Biochemist: The target is a bacterial WYL domain-containing protein: MAVNVQMLVTDQLDLGQIRAAIRNRVKLRLVYSDQAGEASERIIWPIGVVYFEAVRLVVGWCELRQDFRHFRTDRIQQVTFLSEVYAAQTCDLLRAWREAEARKNACQVIRSVALEQEVLL

The starting antibody Fv, numbered sequentially along each chain, is: VH: QVQLKESGPGLVAPSQSLSITCTVSGFSIYGRFINWVRQPPEKGLEWLGMIFADVYITYNSALKSRLSITKDNSKSQVFLKMNSLQTDDTARYYCAMAESSTYGFYWGQGTLVTVSA VL: NIMMTQSPSSLAVSAGEKVTMSCKSSQSLFDSIDNKNYLAWYQQKPGQSPKLLIYWASERESGVPDRFTGSGSGTDFTLTINSVQTEDLAVYYCHQNYIGHTFGGGTKLEIK

This is the structural model for those sequences.
């Protein structure tokens, strides 16, 4: 079950638009701040939103990394909703992500569960 | 016990096609990155391509016109096909698994493929 | 494409000596989002397949002896073997997985 430990931070991101992009398989271009405050650009295939401790994360397949990445919403400087859709089905991506996360350390992001079909705490 | 084992033809004539099977035991290939790498005799390593789940396949750009990677999840097998072989395609061919794209590889034993007229 | 250059191409040392070998990339392997360098080191003993030693430039894989140490960041990386054992005779390869996959040419370690 999800651990509901939450501290709300200022968030410029419209989660309704993110959830619509997930449903419609719309690619996102993120401008994302690292810990040092430097911006970088990522194109992702968004598949979900999860909550972990004090932060909210967008989960997506990152084209640069060719792997799943978790993006803190408080570090997303800009979101562009691209005209392109990704071909892989969201259910296949979610299944692959869940299996990969289940094999990893249980202390990671998946401890806090906030997918569309799962209960938020 | 986690194992990857490659099975291939051994000897192949030039201009023919290579087919190699990677059989995995001890873990599911779904949700893991299965890579192909080759090593010519007494030379270094060259990455060929990768398959992940039912969602992503990518190839070494220099070779991609000749390569095809497929899989059979129910048999825990991944297949490499390489067309138009030449003698410089002689190498030991490995399949390798990664838990994530940024982690390292766990390698099979490799199978030697010799391309000879 | 990211080019990977290893040096020296070979070296020979006596058991118990310290060895360092270099791996340089044509561009940075550092991803500032997760604060990791995407570089791995492998040991390939004669007649064997490569074995993972180090991932993320400095993290030792489980079961790898403490004498193996990875260091460096960005474009410059080093594998150090602090007290070489006779079983360390191998070729050592670096591997970038930051953009695609590229291996260095290898460093052959021989024991005198």
């Amino acid at each position: 079950m999800a651990v509901n430990v939450q501290m709300l931070v200022t968030d410029q991101l419209d989660l309704g638009q993110i959830r619509a992009a997930i449903r419609n398989r719309v690619k996102l271009r993120l401008v994302y701040s690292d810990q040092a405050g430097e911006a970088s650009e990522r194109i992702i295939w968004p598949i979900g939103v999860v909550y972990f401790e004090a932060v909210r994360l967008v989960v997506g397949w990152c084209e640069l990394r060719q792997d799943f990445r978790h993006f803190r919403t408080d570090r997303i400087q800009q979101v562009t909703f691209l005209s392109e859709v990704y071909a892989a089905q969201t259910c296949d991506l979610l299944r692959a992500w869940r299996e990969a996360e289940a094999r990893k350390n249980a202390c990671q992001v998946i401890r806090s569960v906030a997918l569309e079909q799962e209960v938020l705490l | 016990q986690v194992q990857l084992k490659e099975s291939g033809p051994g000897l192949v004539a030039p201009s023919q096609s290579l087919s190699i099977t990677c059989t995995v035991s001890g873990f599911s290939i779904y949700g893991r990155f299965i890579n192909w790498v080759r090593q010519p005799p007494e030379k270094g390593l060259e990455w060929l391509g990768m398959i992940f789940a039912d969602v992503y396949i990518t190839y070494n750009s220099a070779l991609k016109s000749r390569l095809s990677i497929t899989k059979d999840n129910s048999k825990s097998q991944v297949f490499l096909k390489m067309n138009s072989l030449q003698t410089d395609d002689t190498a030991r061919y490995y399949c390798a698994m990664a838990e994530s794209s940024t982690y390292g590889f766990y390698w099979g034993q490799g199978t030697l493929v010799t391309v000879s007229a | 494409n990211i080019m990977m250059t290893q040096s020296p191409s070979s070296l020979a040392v006596s058991a118990g000596e310290k060895v360092t070998m270099s791996c340089k990339s044509s561009q940075s392997l550092f991803d500032s989002i997760d604060n990791k360098n995407y570089l791995a080191w492998y040991q390939q003993k004669p007649g064997q397949s490569p074995k993972l030693l180090i991932y993320w430039a400095s993290e030792r894989e489980s079961g790898v002896p403490d004498r193996f140490t990875g260091s460096g960041s960005g474009t410059d990386f080093t594998l150090t073997i602090n007290s070489v054992q006779t079983e360390d005779l191998a070729v050592y390869y670096c591997h970038q997985n930051y953009i695609g996959h590229t291996f260095g040419g290898g460093t052959k370690l021989e024991i005198k």

Structural biologist: All structures and binding changes here are predictions of each variant's interface, not measurements.

Biochemist: The first trial changes VH glycine 31 to serine and aspartate 54 to asparagine. What do the original residues touch?

Structural biologist: The backbone of Gly31, in CDR-H1, hydrogen-bonds to target Arg103, and Asp54, in CDR-H2, forms a salt bridge with target Arg95. The variant far outperforms the start in silico and becomes the template. Ser31 keeps the backbone bond, adds bonds to target Glu99 and Arg103, and rests against Ala96. Asn54 loses the salt bridge. A small hydroxyl probably suits this charged helix face, though the substitutions share the credit.

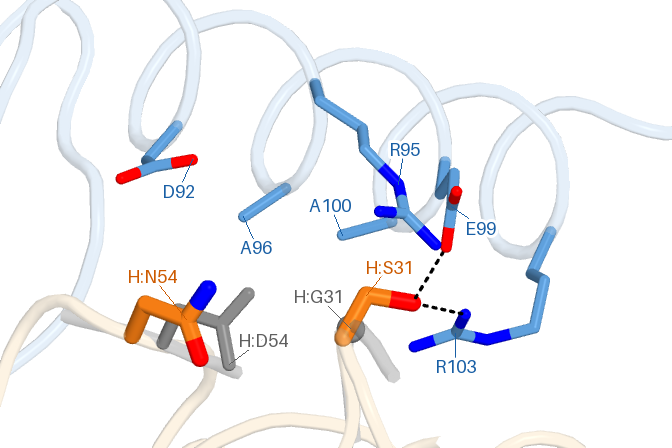
VH glycine 31 to serine and aspartate 54 to asparagine near target Arg95, Glu99 and Arg103, with old side chains gray, new ones orange and target residues blue. Only one of the repeated predictions is pictured each time, with dashes for its possible hydrogen bonds; some don't hold up in repeat predictions, and the text doesn't count them.

Biochemist: What about VL serine 32 to glutamate with isoleucine 33 to tryptophan?

Structural biologist: In CDR-L1, Ser32 hydrogen-bonds to target Asp34, and Ile33 lies against target Tyr32. The pair underperforms the template in silico. Trp33 reaches additional target residues, Arg69 and Phe71, but Glu32 replaces a hydrogen bond with a likely repulsion from Asp34.

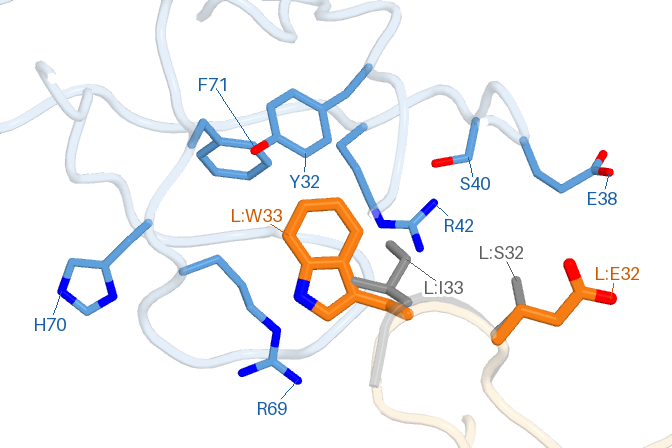
VL serine 32 to glutamate and isoleucine 33 to tryptophan near target Tyr32, Arg69 and Phe71, with the old binder overlaid on the new pose.

Biochemist: And VH arginine 32 to glutamine with serine 101 to histidine?

Structural biologist: Arg32 leans on target Arg103 despite their like charges, while Ser101, in CDR-H3, hydrogen-bonds to target Asp67 through backbone and side chain. In silico, this underperforms badly. Gln32 only grazes Arg103, and His101 abandons Asp67. Those lost contacts may outweigh any relief of repulsion.

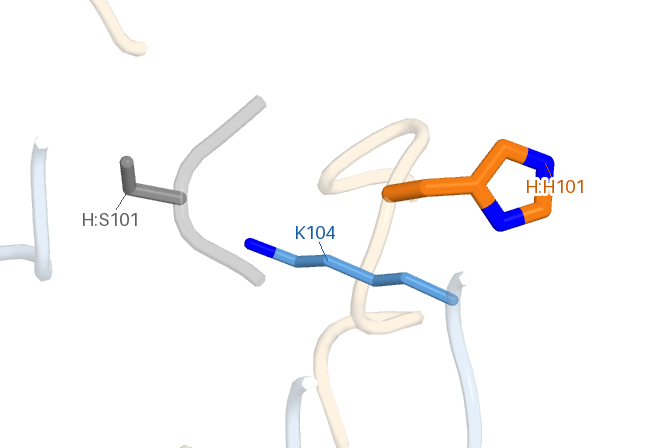
VH serine 101 to histidine near target Lys104, with the old binder overlaid on the new pose.

Biochemist: Suppose VH arginine 32 goes to glycine and tyrosine 56 to lysine.

Structural biologist: Arg32 touches target Arg103; Tyr56 covers target Trp45 and Trp61 and hydrogen-bonds to Gln66. The result underperforms in silico. Gly32 makes no stable contact, and Lys56 loses Trp45 and the hydrogen bond. A ring probably fits this aromatic patch better than a flexible, charged chain.

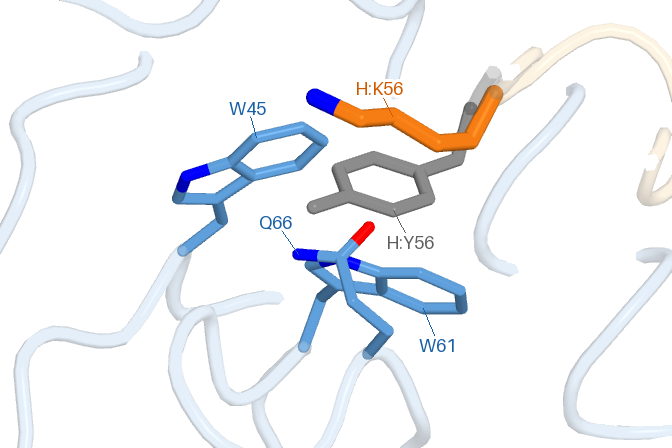
VH tyrosine 56 to lysine beside target Trp45, Trp61 and Gln66.

Biochemist: How about VH serine 31 to glycine, serine 101 to lysine and tyrosine 103 to lysine?

Structural biologist: The serines hold target Glu99, Arg103 and Asp67; Tyr103 has no consistent partner. This combination underperforms the template in silico. Lys103 gains a salt bridge to target Asp67, and Lys101 shifts to target Lys104, but Gly31 retains only its backbone bond. Losing the hydroxyl at 31 may contribute.

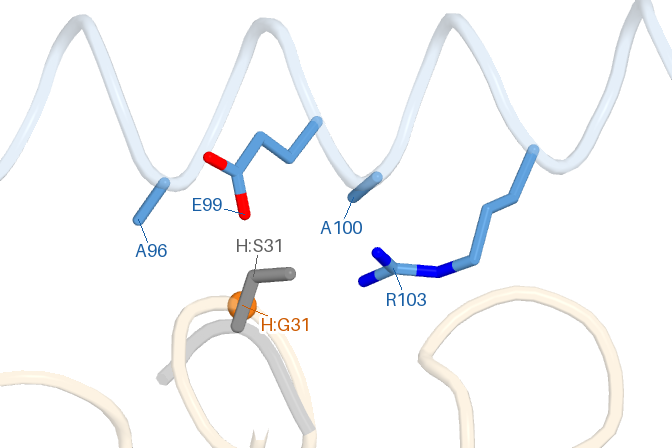
VH serine 31 to glycine beside target Ala96, Glu99 and Arg103.

Biochemist: What happens with VH serine 31 to leucine, VH threonine 102 to asparagine and VL tyrosine 38 to valine?

Structural biologist: Ser31 bonds to the target helix, Thr102 has no steady partner, and Tyr38 rests on target Arg65. In silico, the variant underperforms by a wide margin. Leu31 cannot make side-chain hydrogen bonds, and neighboring VH Tyr30 loses its bond to the target's Asp92 backbone. Val38 and Asn102 merely brush Arg65. Both chains appear to lose grip.

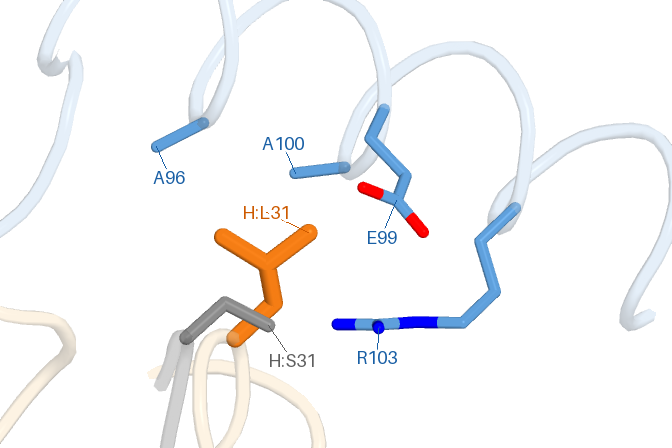
VH serine 31 to leucine beside target Ala96, Glu99 and Arg103.

Biochemist: Take VH methionine 50 to histidine, VH threonine 58 to asparagine and VL aspartate 34 to phenylalanine.

Structural biologist: Met50 and Thr58 skim target Gln66, while VL Asp34 forms a salt bridge with target Arg69. These substitutions underperform heavily in silico, and the antibody docks differently. Asn58 now bonds to target Glu99 and Arg103, and Phe34 meets target Trp97 and Arg98. The missing salt bridge may have helped anchor the original pose.

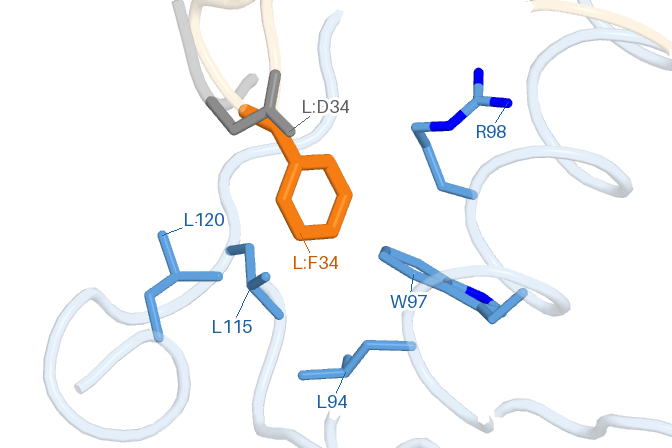
VL aspartate 34 to phenylalanine near target Trp97 and Arg98, with the old binder overlaid on the new pose.

Biochemist: And VH serine 31 to tryptophan with phenylalanine 52 to glutamate?

Structural biologist: Ser31 sits against the target helix, and Phe52 nestles among target Trp61, Phe68 and Ala96. The pair severely underperforms in silico. Its placement is too uncertain to read contacts from, though crowding at 31 and charge in a hydrophobic pocket are plausible causes.

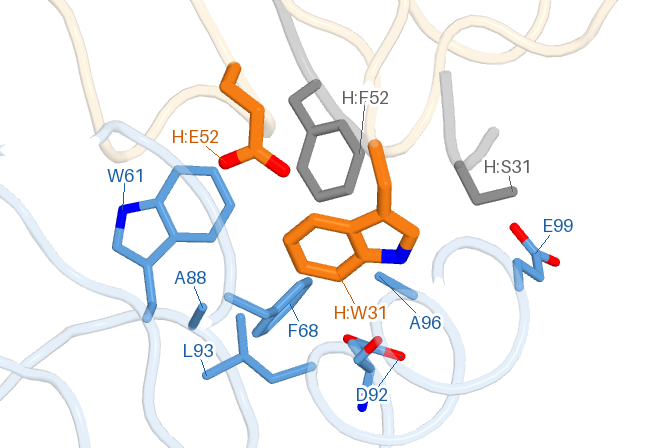
VH serine 31 to tryptophan and phenylalanine 52 to glutamate, with target Trp61, Phe68, Ala96 and Glu99.

Biochemist: What of VH serine 31 to histidine with VL serine 32 to asparagine?

Structural biologist: The first bonds to target Glu99 and Arg103, the second to target Asp34. This variant also underperforms greatly in silico. Yet His31 still bonds to both partners, and Asn32 finds target Ser40 and the Glu38 backbone. His31 loses its backbone bond, but the contacts hardly explain so large a drop.

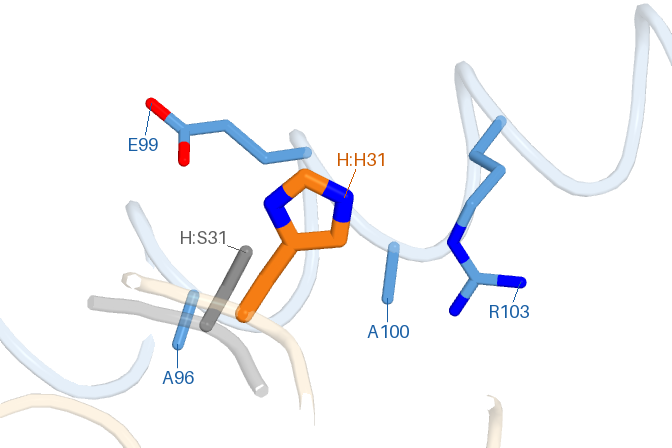
VH serine 31 to histidine beside target Glu99, Ala100 and Arg103.

Biochemist: Consider VH phenylalanine 33 to proline, serine 101 to lysine and threonine 102 to aspartate.

Structural biologist: Phe33 contacts target Trp61 and Asp67, Ser101 bonds to Asp67, and Thr102 has no regular contact. In silico, the trio underperforms sharply. Pro33 loses touch with the target. Asp102 forms a salt bridge with target Arg69 but approaches Asp67, while Lys101 nears target Arg65. Lost packing and like-charge pairings probably both hurt.

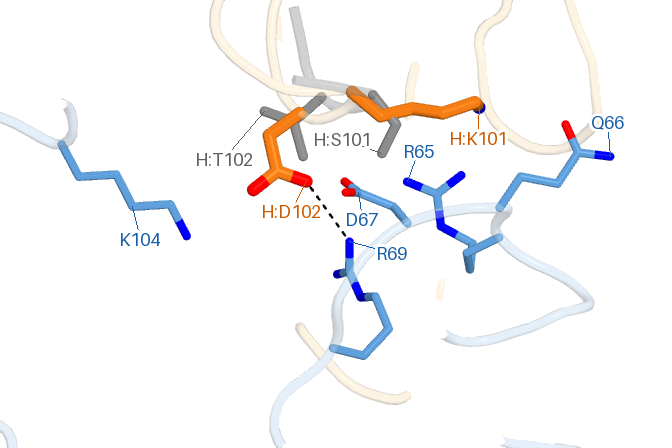
VH serine 101 to lysine and threonine 102 to aspartate near target Arg65, Asp67 and Arg69.

Biochemist: How do VH phenylalanine 52 to tyrosine and glutamate 99 to aspartate fare?

Structural biologist: Phe52 occupies the target's Trp61 pocket, and VH Glu99 forms a salt bridge with target Arg103. Though conservative, the substitutions underperform dramatically in silico. Tyr52 keeps the same neighbors, while the shorter Asp99 loses the bridge. Either that loss or a hydroxyl in hydrophobic surroundings could be responsible.

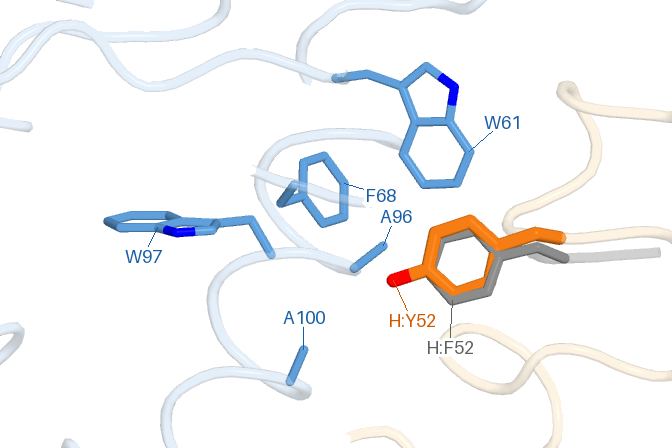
VH phenylalanine 52 to tyrosine among target Trp61, Phe68 and Ala96.

Biochemist: And VH tyrosine 30 to alanine, VH serine 101 to glutamate and VL tyrosine 38 to aspartate?

Structural biologist: Tyr30 bonds to target Asp92 and lies along Arg95 and Ala96; Ser101 holds target Asp67, and Tyr38 meets target Arg65. The design underperforms steeply in silico, with no reliable docking. Removing two rings and introducing an acid where Ser101 faced Asp67 may all contribute.

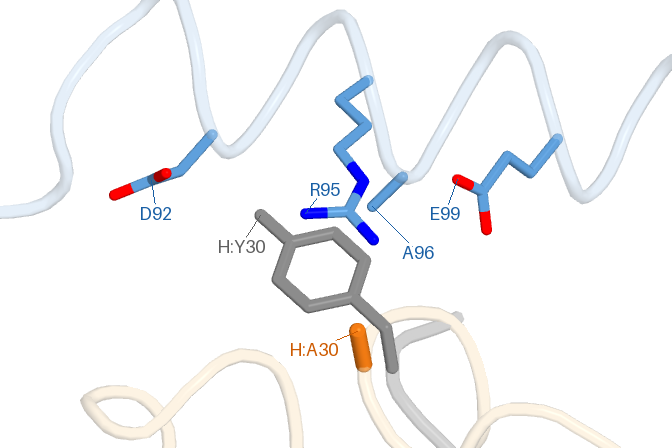
VH tyrosine 30 to alanine near target Asp92, Arg95 and Ala96, with the variant overlaid on the earlier pose.

Biochemist: What about VH phenylalanine 33 to histidine, VH serine 101 to lysine and VL isoleucine 99 to leucine?

Structural biologist: Phe33 touches target Trp61 and Asp67, Ser101 bonds to Asp67, and Ile99 contacts target Leu64. This set outperforms the template in silico and replaces it. His33 stays against Asp67 and hydrogen-bonds to the target's Gln66 backbone, Lys101 bonds to the target's Lys104 backbone, and Leu99 makes only light contact. VH Ser100 gains a bond to target Arg103 as VH Glu99 loses its salt bridge, so that bridge seems dispensable here. The new bonds may explain the gain, but Lys101 also appears in poorer variants, and no substitution is isolated.

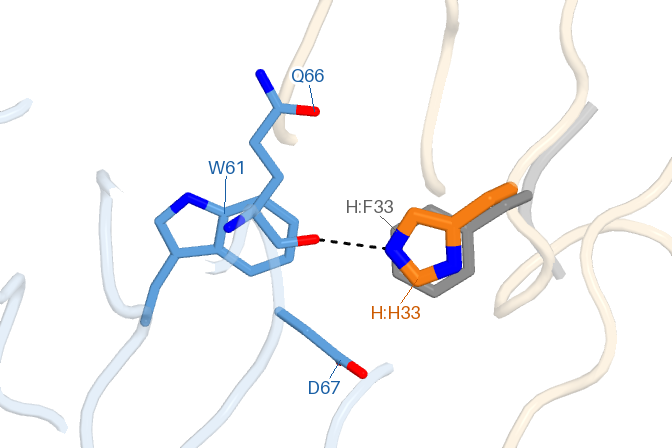
VH phenylalanine 33 to histidine beside target Trp61, Gln66 and Asp67.

Biochemist: And VH serine 31 to phenylalanine with serine 100 to threonine?

Structural biologist: Both serines hydrogen-bond to target Arg103, and Ser31 also to Glu99. Against the new template, the pair underperforms in silico. Phe31 lies along the helix without those bonds, Thr100 loses Arg103, and VH Lys101 loses its bond to target Lys104. Added bulk apparently disrupts this polar network.

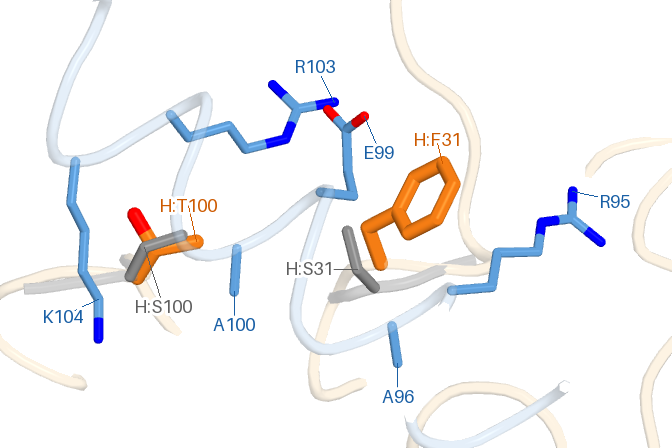
VH serine 31 to phenylalanine and serine 100 to threonine near target Glu99, Arg103 and Lys104.

Biochemist: Which design is best overall?

Structural biologist: The template with VH Ser31, His33, Asn54 and Lys101 and VL Leu99. It far outperforms the start in silico, with a confidently predicted interface: VH: QVQLKESGPGLVAPSQSLSITCTVSGFSIYSRHINWVRQPPEKGLEWLGMIFANVYITYNSALKSRLSITKDNSKSQVFLKMNSLQTDDTARYYCAMAESKTYGFYWGQGTLVTVSA VL: NIMMTQSPSSLAVSAGEKVTMSCKSSQSLFDSIDNKNYLAWYQQKPGQSPKLLIYWASERESGVPDRFTGSGSGTDFTLTINSVQTEDLAVYYCHQNYLGHTFGGGTKLEIK

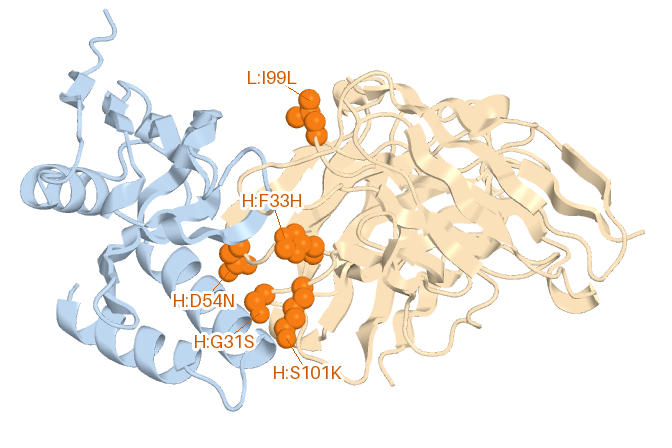
The final complex, with the target pale blue, the binder pale orange and side chains differing from the start as orange spheres.

Biochemist: What does this target want from a binder?

Structural biologist: Along the target helix, the predictions favor VH Tyr30 against Asp92 and small hydroxyls at VH 31 and 100 for Arg103. They favor aromatic VH Phe52 and Tyr56 around target Trp61, and a polar ring at VH 33 by the target's Gln66 backbone. VH 101 accommodates serine or lysine, depending on context. In VL, acidic Asp31 and Asp34 and aromatic Tyr38 and Tyr98 serve the target's basic patch of Arg42, Arg65 and Arg69.

Since substitutions come in groups, the cautions are tentative: avoid bulk at VH 31, charge at VH 52 or 56, removing the interface tyrosines, and acids facing target Asp34 or Asp67.